# Substitutions in a minibinder against a TIGR00725 family protein

The target is a TIGR00725 family protein from Alphaproteobacteria.

Target sequence: MTNAKFYNAGDAIYGPRGRLDPWNWCWQDAGLPEGAVELTAREVLAYLSRSGARQIPVGVIGPREAGKDKLQMAEQVGSAIGGLGLTMICGGRTGVMAAAAKGCRASGGLTVGMLPGHDWREANEDIMLPIATGLSEARNMIIAKSSAVLIAIGGSYGTLSEIAYGLHFSKPVIVLGDAPDVAGTERAANVEEAIESMASHLLTN

Starting binder sequence: QNELVKGVVKYIADMGRKPGHNKEEFITQATALLVAFYALGDDELVQFVLDSLDPESRAEAERRFRAQV

In silico complex, binder last:
């Protein structure tokens, strides 16, 4: 549902609030240049990936154990994030986290893992940048705080806790699959809809 | 807002009262919520988590939380 229009003119992106600063991900007053070419939100993100925008993380959260359908959904979400040149952050362990990291890495994206223990080697094999915290499950707060948008796949206690942190920090939380529809979250019917919503949130703030 | 966060906390607590839930995972996450909200300085949410737990779960989560802070 956002009908915001975006444009490319020269080496810059324009939208309703002016010209995008791709390093701070904020809008600066500027008029729309003549001859600008309209882009979708996804096309803007793809353009930014080639023009040196700062890497901002998208959080993918979900259970450590998940059925085949949920894992496939997670891999598709990860693939879309990586394909748009975005950085993915997760807890670095198994299940949804591992499937999303696999998809993201395979699409050329950077995968960051915020691990609960003291040994970065505990990260799943598709985490490119493992960060040991020693904070156990409380490290999920850092994932939520660092993320520009959170995508939740599934309804484990860990997933719900991360939703709570996201809401605490006023982050957009997109829920997919059998993740619960708790107040303050945004339901996506499928991966395509989740990614469209993610793109919109990244560009309207 | 804290009200949205409290809604999620209540949802988590309600799941922990259902038969067949993973008790160790539940206590682990409840403890983590206490640690995180304490680290953020949000005493209201710390107390809300404690008040949302059944007495057995509260006793165990609080014990683990105190050992970490």
């Amino acid at each position: 549902m956002t009908n915001a229009k975006f444009y490319n003119a020269g080496d810059a992106i324009y939208g309703p609030r002016g010209r995008l600063d791709p390093w701070n991900w904020c809008w600066q007053d500027a008029g729309l240049p003549e001859g600008a070419v309209e882009l979708t939100a996804r096309e803007v993100l793809a353009y930014l990936s080639r023009s040196g925008a700062r890497q901002i993380p998208v959080g993918v959260i979900g259970p450590r154990e998940a059925g085949k359908d949920k894992l496939q959904m997670a891999e598709q979400v990860g693939s879309a994030i990586g394909g748009l040149g975005l950085t993915m952050i997760c807890g670095g362990r198994t299940g949804v986290m591992a499937a999303a990291a696999k998809g993201c890495r395979a699409s050329g994206g950077l995968t960051v893992g915020m691990l609960p223990g003291h040994d970065w080697r505990e990260a799943n094999e598709d985490i490119m940048l493992p960060i040991a915290t020693g904070l156990s499950e409380a490290r999920n707060m850092i994932i939520a705080k660092s993320s520009a948008v959170l995508i939740a796949i599934g309804g484990s206690y860990g997933t719900l806790s991360e939703i709570a942190y996201g809401l605490h920090f006023s982050k957009p939380v997109i829920v997919l699959g059998d993740a619960p529809d708790v107040a303050g979250t945004e339901r996506a019917a499928n991966v395509e809809e989740a990614i469209e919503s993610m793109a919109s949130h990244l560009l309207t703030n | 807002q804290n009200e949205l966060v409290k809604g999620v906390v209540k949802y988590i607590a309600d799941m922990g009262r259902k038969p067949g839930h993973n008790k160790e995972e539940f206590i682990t996450q409840a403890t983590a919520l206490l640690v995180a909200f304490y680290a953020l300085g949000d005493d209201e949410l710390v107390q809300f988590v404690l008040d949302s737990l059944d007495p057995e779960s509260r006793a165990e989560a609080e014990r683990r939380f105190r050992a970490q802070v």

All structures and binding outcomes here are computational predictions, and none has been measured.

## The middle of binder helix 2

Trial 1. What does Gln29His do to the starting binder?

Result: Predicted affinity increases, and this design becomes the running best. Glutamine hydrogen-bonds to target Glu137 and Ser161. Histidine gives up those bonds but still packs against target Glu137, Tyr157 and Gly158. Its flat, less flexible side chain may suit this spot, though the contacts alone do not explain the gain.

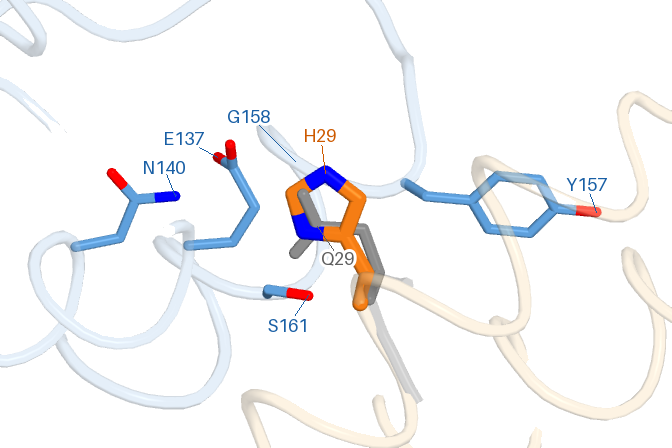
Gln29His near target Glu137, Tyr157, Gly158 and Ser161, with the old side chain gray, the new one orange and target residues blue. Each close-up shows one of several predicted models, with close polar atoms joined by dashes; the description keeps to bonds found in a majority of the models.

Trial 2. How does Phe26Met + Ala32Gly + Leu33Met compare with the running best?

Result: The combination is predicted to boost binding and is carried forward. Met26 stays against target Tyr157, although binder His21 loses its hydrogen bond there. Gly32 sheds alanine's packing on target Glu137 and Ala138 but keeps a backbone hydrogen bond to target Tyr165. Met33 retains leucine's contacts with target Ser161 and Tyr165 and adds its own backbone bond to that tyrosine. A tiny residue beside a flexible one may help the helix settle, but no single substitution can be credited.

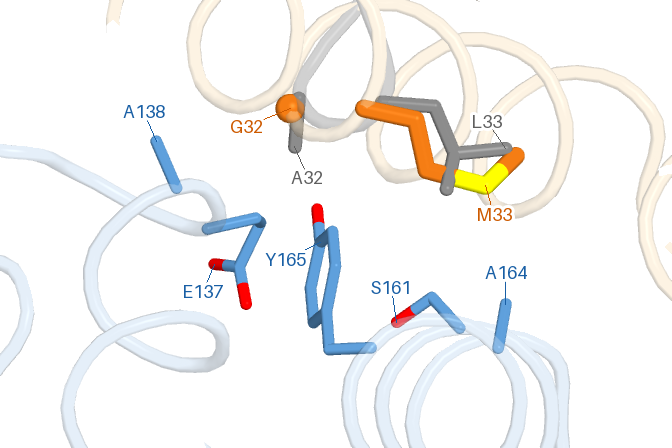
Leu33Met and Ala32Gly near target Glu137, Ala138, Ser161 and Tyr165.

## The rim of the interface

Trial 3. What follows from Asn2Asp + Glu25Leu + Asp42Trp?

Result: Predicted affinity decreases sharply, and the set is discarded. In the running best, binder Asn2 grazes target His168, Glu25 lies against target Tyr157, and Asp42 hydrogen-bonds to His168. The variant cannot be placed reliably on the target, so there are no new contacts to interpret and the cause remains open.

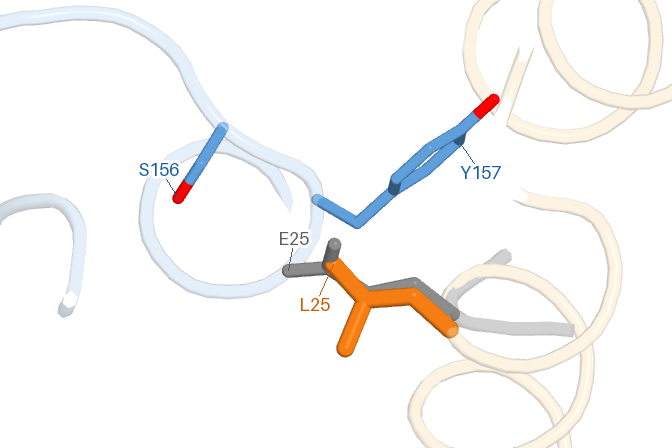
Glu25Leu near target Ser156 and Tyr157.

Trial 4. How does the binder fare with Tyr11Met + Ala30Met?

Result: It is predicted to bind better and becomes the running best. In helix 1, Tyr11 covers target Leu160, Pro180 and Val182, while the slimmer methionine touches only Val182. Binder Val8 leaves Val182, but Leu4 gains target Leu167 and Ile12 gains target Ser161, suggesting that the helix reseats. Position 30, in helix 2, has no lasting target contact as either residue. The two contributions cannot be separated.

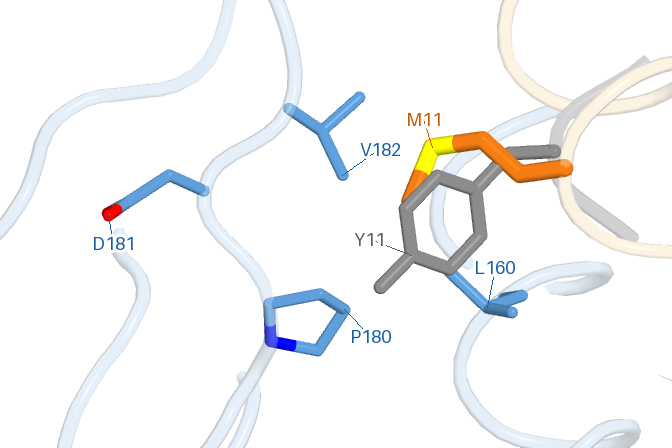
Tyr11Met near target Leu160, Pro180 and Val182.

Trial 5. What is the effect of Asp42Asn, in the loop after helix 2?

Result: It is predicted to be tolerated, with no clear gain, so the running best stands. Asparagine hydrogen-bonds to target His168 as aspartate does, suggesting that this contact needs no negative charge.

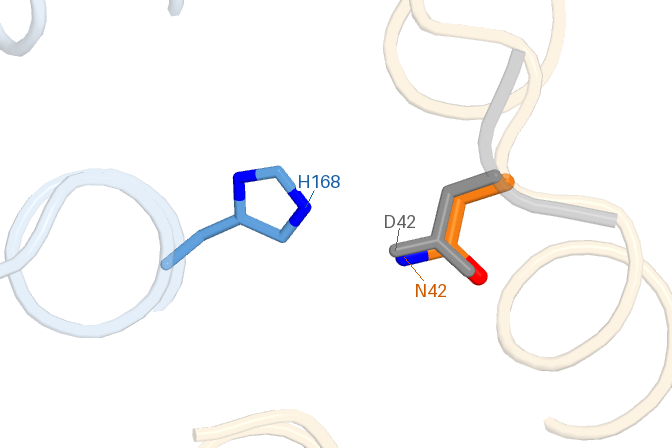
Asp42Asn beside target His168.

## The end of helix 2 and the binder's periphery

Trial 6. What happens with Ala36Gly + Leu40Ile?

Result: The pair is predicted to diminish binding and is dropped. Ala36 nestles against target Met141 and Tyr165, which glycine only brushes. Ile40 keeps leucine's contacts with target Met141 and Phe169 and adds Tyr165 and His168. Elsewhere, binder Leu4 loses target Leu167, and Met33 loses its backbone bond to Tyr165. Removing a packed methyl group could loosen the fit, and both new residues favor helices less than those they replace.

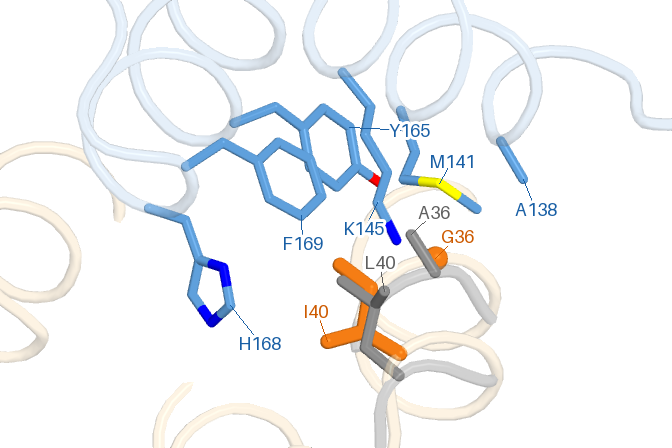
Leu40Ile and Ala36Gly near target Met141, Tyr165, His168 and Phe169.

Trial 7. Does Tyr38His, in helix 2, matter?

Result: Predicted affinity is essentially unchanged, and Tyr38 stays. Neither ring makes sustained contact with the target, which probably explains the indifference.

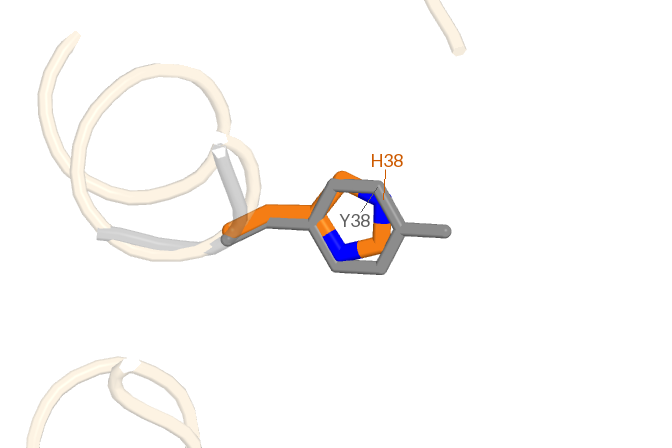
Tyr38His, with no target residue close enough to be drawn.

Trial 8. What does Asn22Asp + Gln68Met do?

Result: The pair is predicted to be harmless but no better, and is not kept. Loop residue 22 only skims target Tyr157 in either form. In helix 4, Gln68 grazes target Ser136, whereas methionine packs against target Leu135. Binder Glu25 gains a salt bridge to target Arg64, while Leu4 loses target Leu167. These changes may cancel or simply matter little.

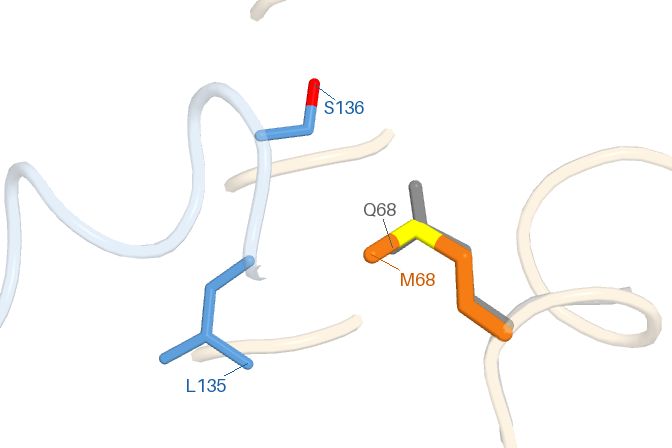
Gln68Met near target Leu135 and Ser136.

Trial 9. And Asn22Asp alone?

Result: The design is predicted to bind about as well, leaving the running best in place. Aspartate, like asparagine, hardly reaches target Tyr157. Binder Gln1 picks up packing on target His168, and Gln68 a hydrogen bond to the backbone of target Leu135, without evident benefit. Alongside trial 8, this suggests that Gln68Met also has little effect.

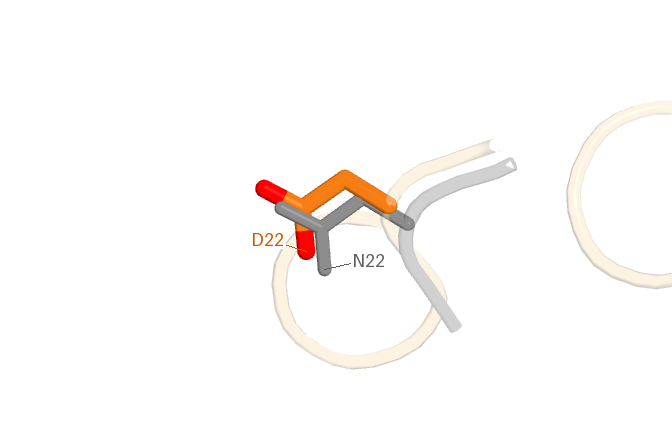
Asn22Asp, with no target residue near enough to be shown.

## Around target His168

Trial 10. How does Gln1Asp + Leu4Phe + Phe37Asn fare?

Result: This set is predicted to bind worse and is not adopted. Asp1 trades glutamine's hydrogen bond to target Ser170 for a backbone bond to target His168. Phe4 keeps target Leu167 but loses leucine's contacts with Ala183 and Gly184. Asn37 hydrogen-bonds to target Tyr165, where phenylalanine packs against both Tyr165 and His168.

Binder Val5 also shifts from target Leu167 toward Ala164 and Tyr165, and Met15 loses its backbone bond to target Tyr157. Lost nonpolar packing is a plausible cause, though no one substitution is isolated.

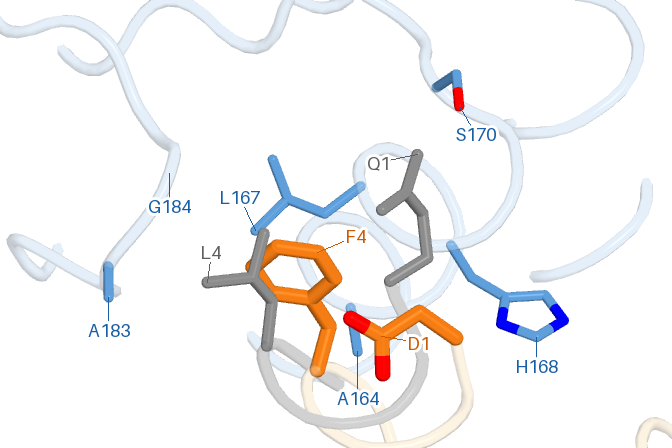
Leu4Phe and Gln1Asp near target Leu167, His168, Ser170, Ala183 and Gly184.

Trial 11. What comes of Arg17Ala + Asp42Asn?

Result: Predicted affinity holds about level, so neither is carried forward. Position 17, in helix 1, has no persistent target contact before or after, and Asn42 again preserves the bond to target His168. Given trial 5, the arginine appears dispensable.

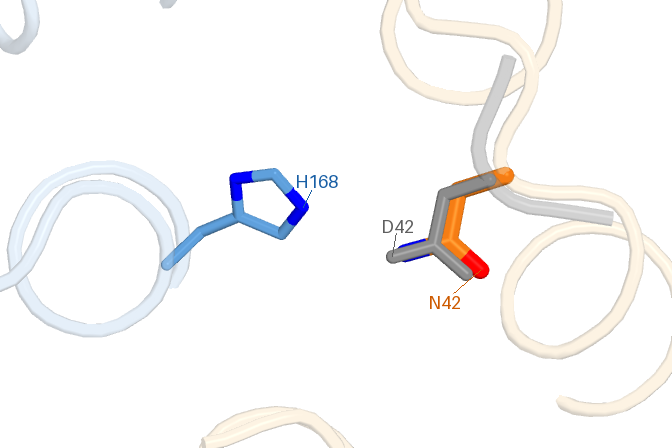
Asp42Asn next to target His168.

## The target-facing sides of helices 1 and 2

Trial 12. What is the effect of Val8Pro + Gly32Arg + Val35Leu?

Result: The combination is predicted to be severely damaging and is discarded. Val8 packs on target Leu160 and Ala164, while proline contacts Ala164, Leu167 and Val182. Arg32 forms a salt bridge with target Glu137 but lacks glycine's backbone bond to target Tyr165. Leu35 loses valine's hold on target Ala138.

Binder Thr28 and His29 also leave Glu137, and Met33 loses its bond to Tyr165. Proline may distort helix 1, and the larger side chains may push helix 2 away.

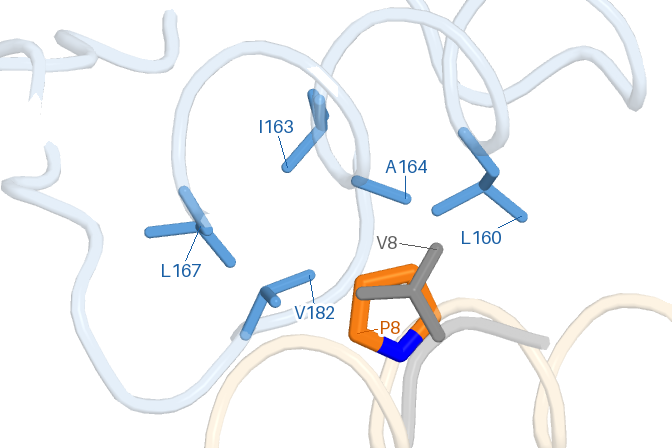
Val8Pro near target Leu160, Ala164, Leu167 and Val182.

Trial 13. What does Leu40Lys do?

Result: Predicted affinity decreases steeply, so Leu40 stays. Leucine packs on target Met141 and Phe169, whereas lysine leaves Met141 and lies against His168 and Phe169. Binder His29 gains a hydrogen bond to target Ser161, while Leu4 loses target Leu167. This lone substitution suggests that a charged side chain is a poor match for the nonpolar patch, and nearby target Lys145 may add repulsion.

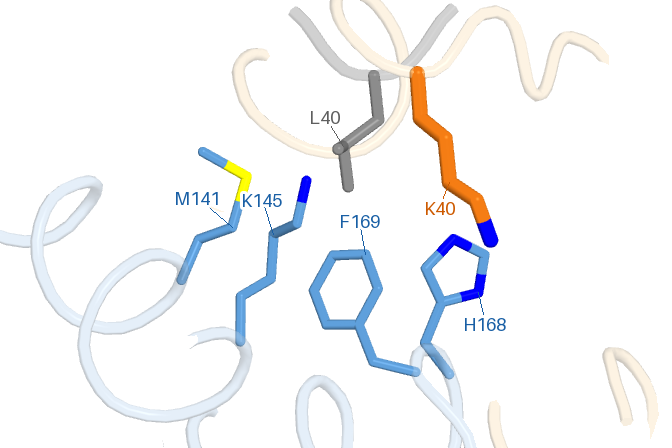
Leu40Lys near target Met141, Lys145, His168 and Phe169.

Trial 14. How does Leu4Ile + Met33Tyr + Leu40Phe compare?

Result: It is predicted to bind much worse and is dropped. Ile4 only brushes the patch around target Leu167 and Ala183 where leucine packs. Tyr33 hydrogen-bonds to target Ser161 and adds packing on Ala164, but lacks methionine's backbone bond to Tyr165. Phe40 keeps target Met141 and Phe169 and reaches Lys145.

Meanwhile, binder Met11, Phe37 and Asp42 lose their respective contacts with target Val182, Tyr165 and His168. The added rings may be too bulky for the helices to seat well, although the blame cannot be divided.

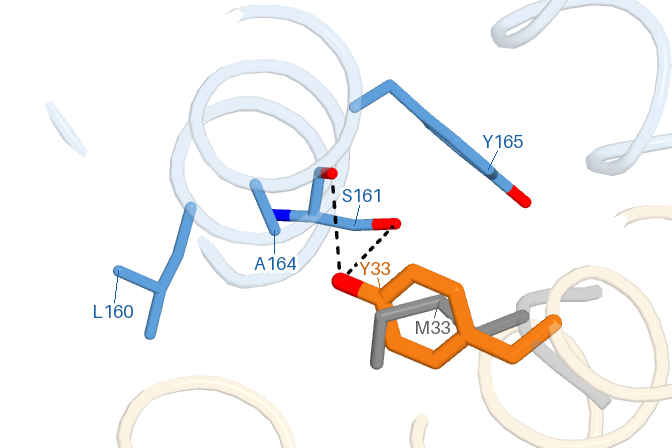
Met33Tyr near target Ser161, Ala164 and Tyr165.

Trial 15. What happens with Thr28Ile, in helix 2?

Result: The substitution is predicted to be tolerated without advantage, and the running best remains. Both side chains pack against target Glu137, so threonine's hydroxyl seems unnecessary. A salt bridge from binder Glu25 to target Arg64 appears, again without evident benefit.

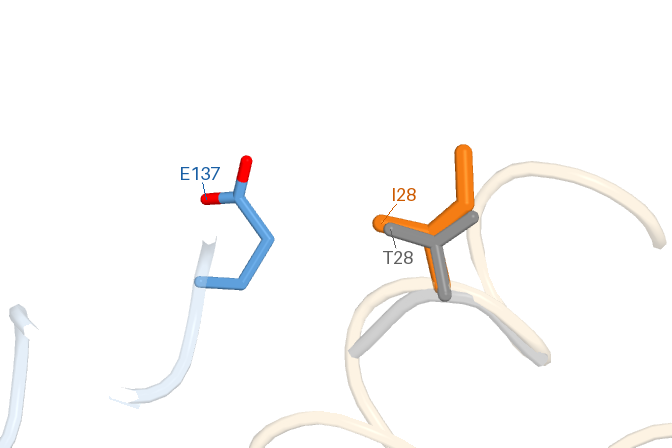
Thr28Ile beside target Glu137.

## The whole interface

The best design overall comes from trial 4 and carries Tyr11Met + Phe26Met + Gln29His + Ala30Met + Ala32Gly + Leu33Met. It is predicted to bind far better than the starting binder, with a confidently modelled interface.

Final binder sequence: QNELVKGVVKMIADMGRKPGHNKEEMITHMTGMLVAFYALGDDELVQFVLDSLDPESRAEAERRFRAQV

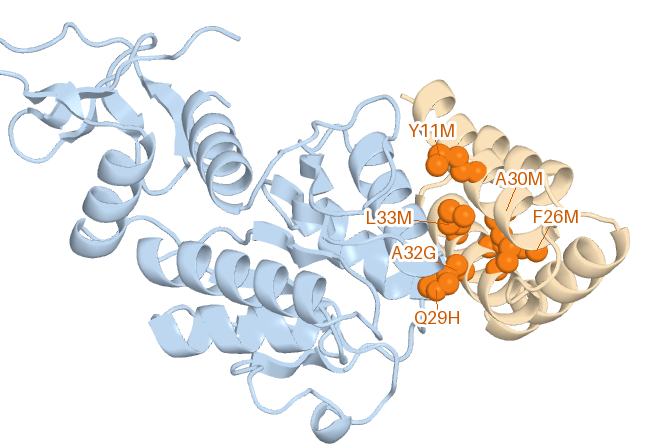
The final complex, with the target pale blue, the binder pale orange and side chains that differ from the start as orange spheres.

The predictions favor two closely fitted, largely nonpolar helical faces. In binder helix 1, Leu4, Val5, Val8, Met11 and Ile12 cover target Leu160, Ala164, Leu167 and Val182 to Gly184, while the backbone at Met15 and Gly16 hydrogen-bonds to target Tyr157.

In binder helix 2, they favor histidine over glutamine at 29, against target Glu137 and Tyr157. Around target Tyr165, the preferred pattern is small residues at 32 and 36, flexible methionine at 33 and phenylalanine at 37, though this evidence comes from combined substitutions. Leucine suits binder position 40, against target Met141 and Phe169, and either aspartate or asparagine at 42 can bond to target His168. Binder positions 17, 22, 28, 38 and 68 appear permissive.

The predictions argue most directly against lysine at binder position 40. Less certainly, they discourage proline within helix 1, bulky residues at 32, 33 or 40, and stripping the nonpolar side chains from 36 or 37. Extra hydrogen bonds and salt bridges do not reliably raise predicted affinity, so preserving the fit of both helices comes first.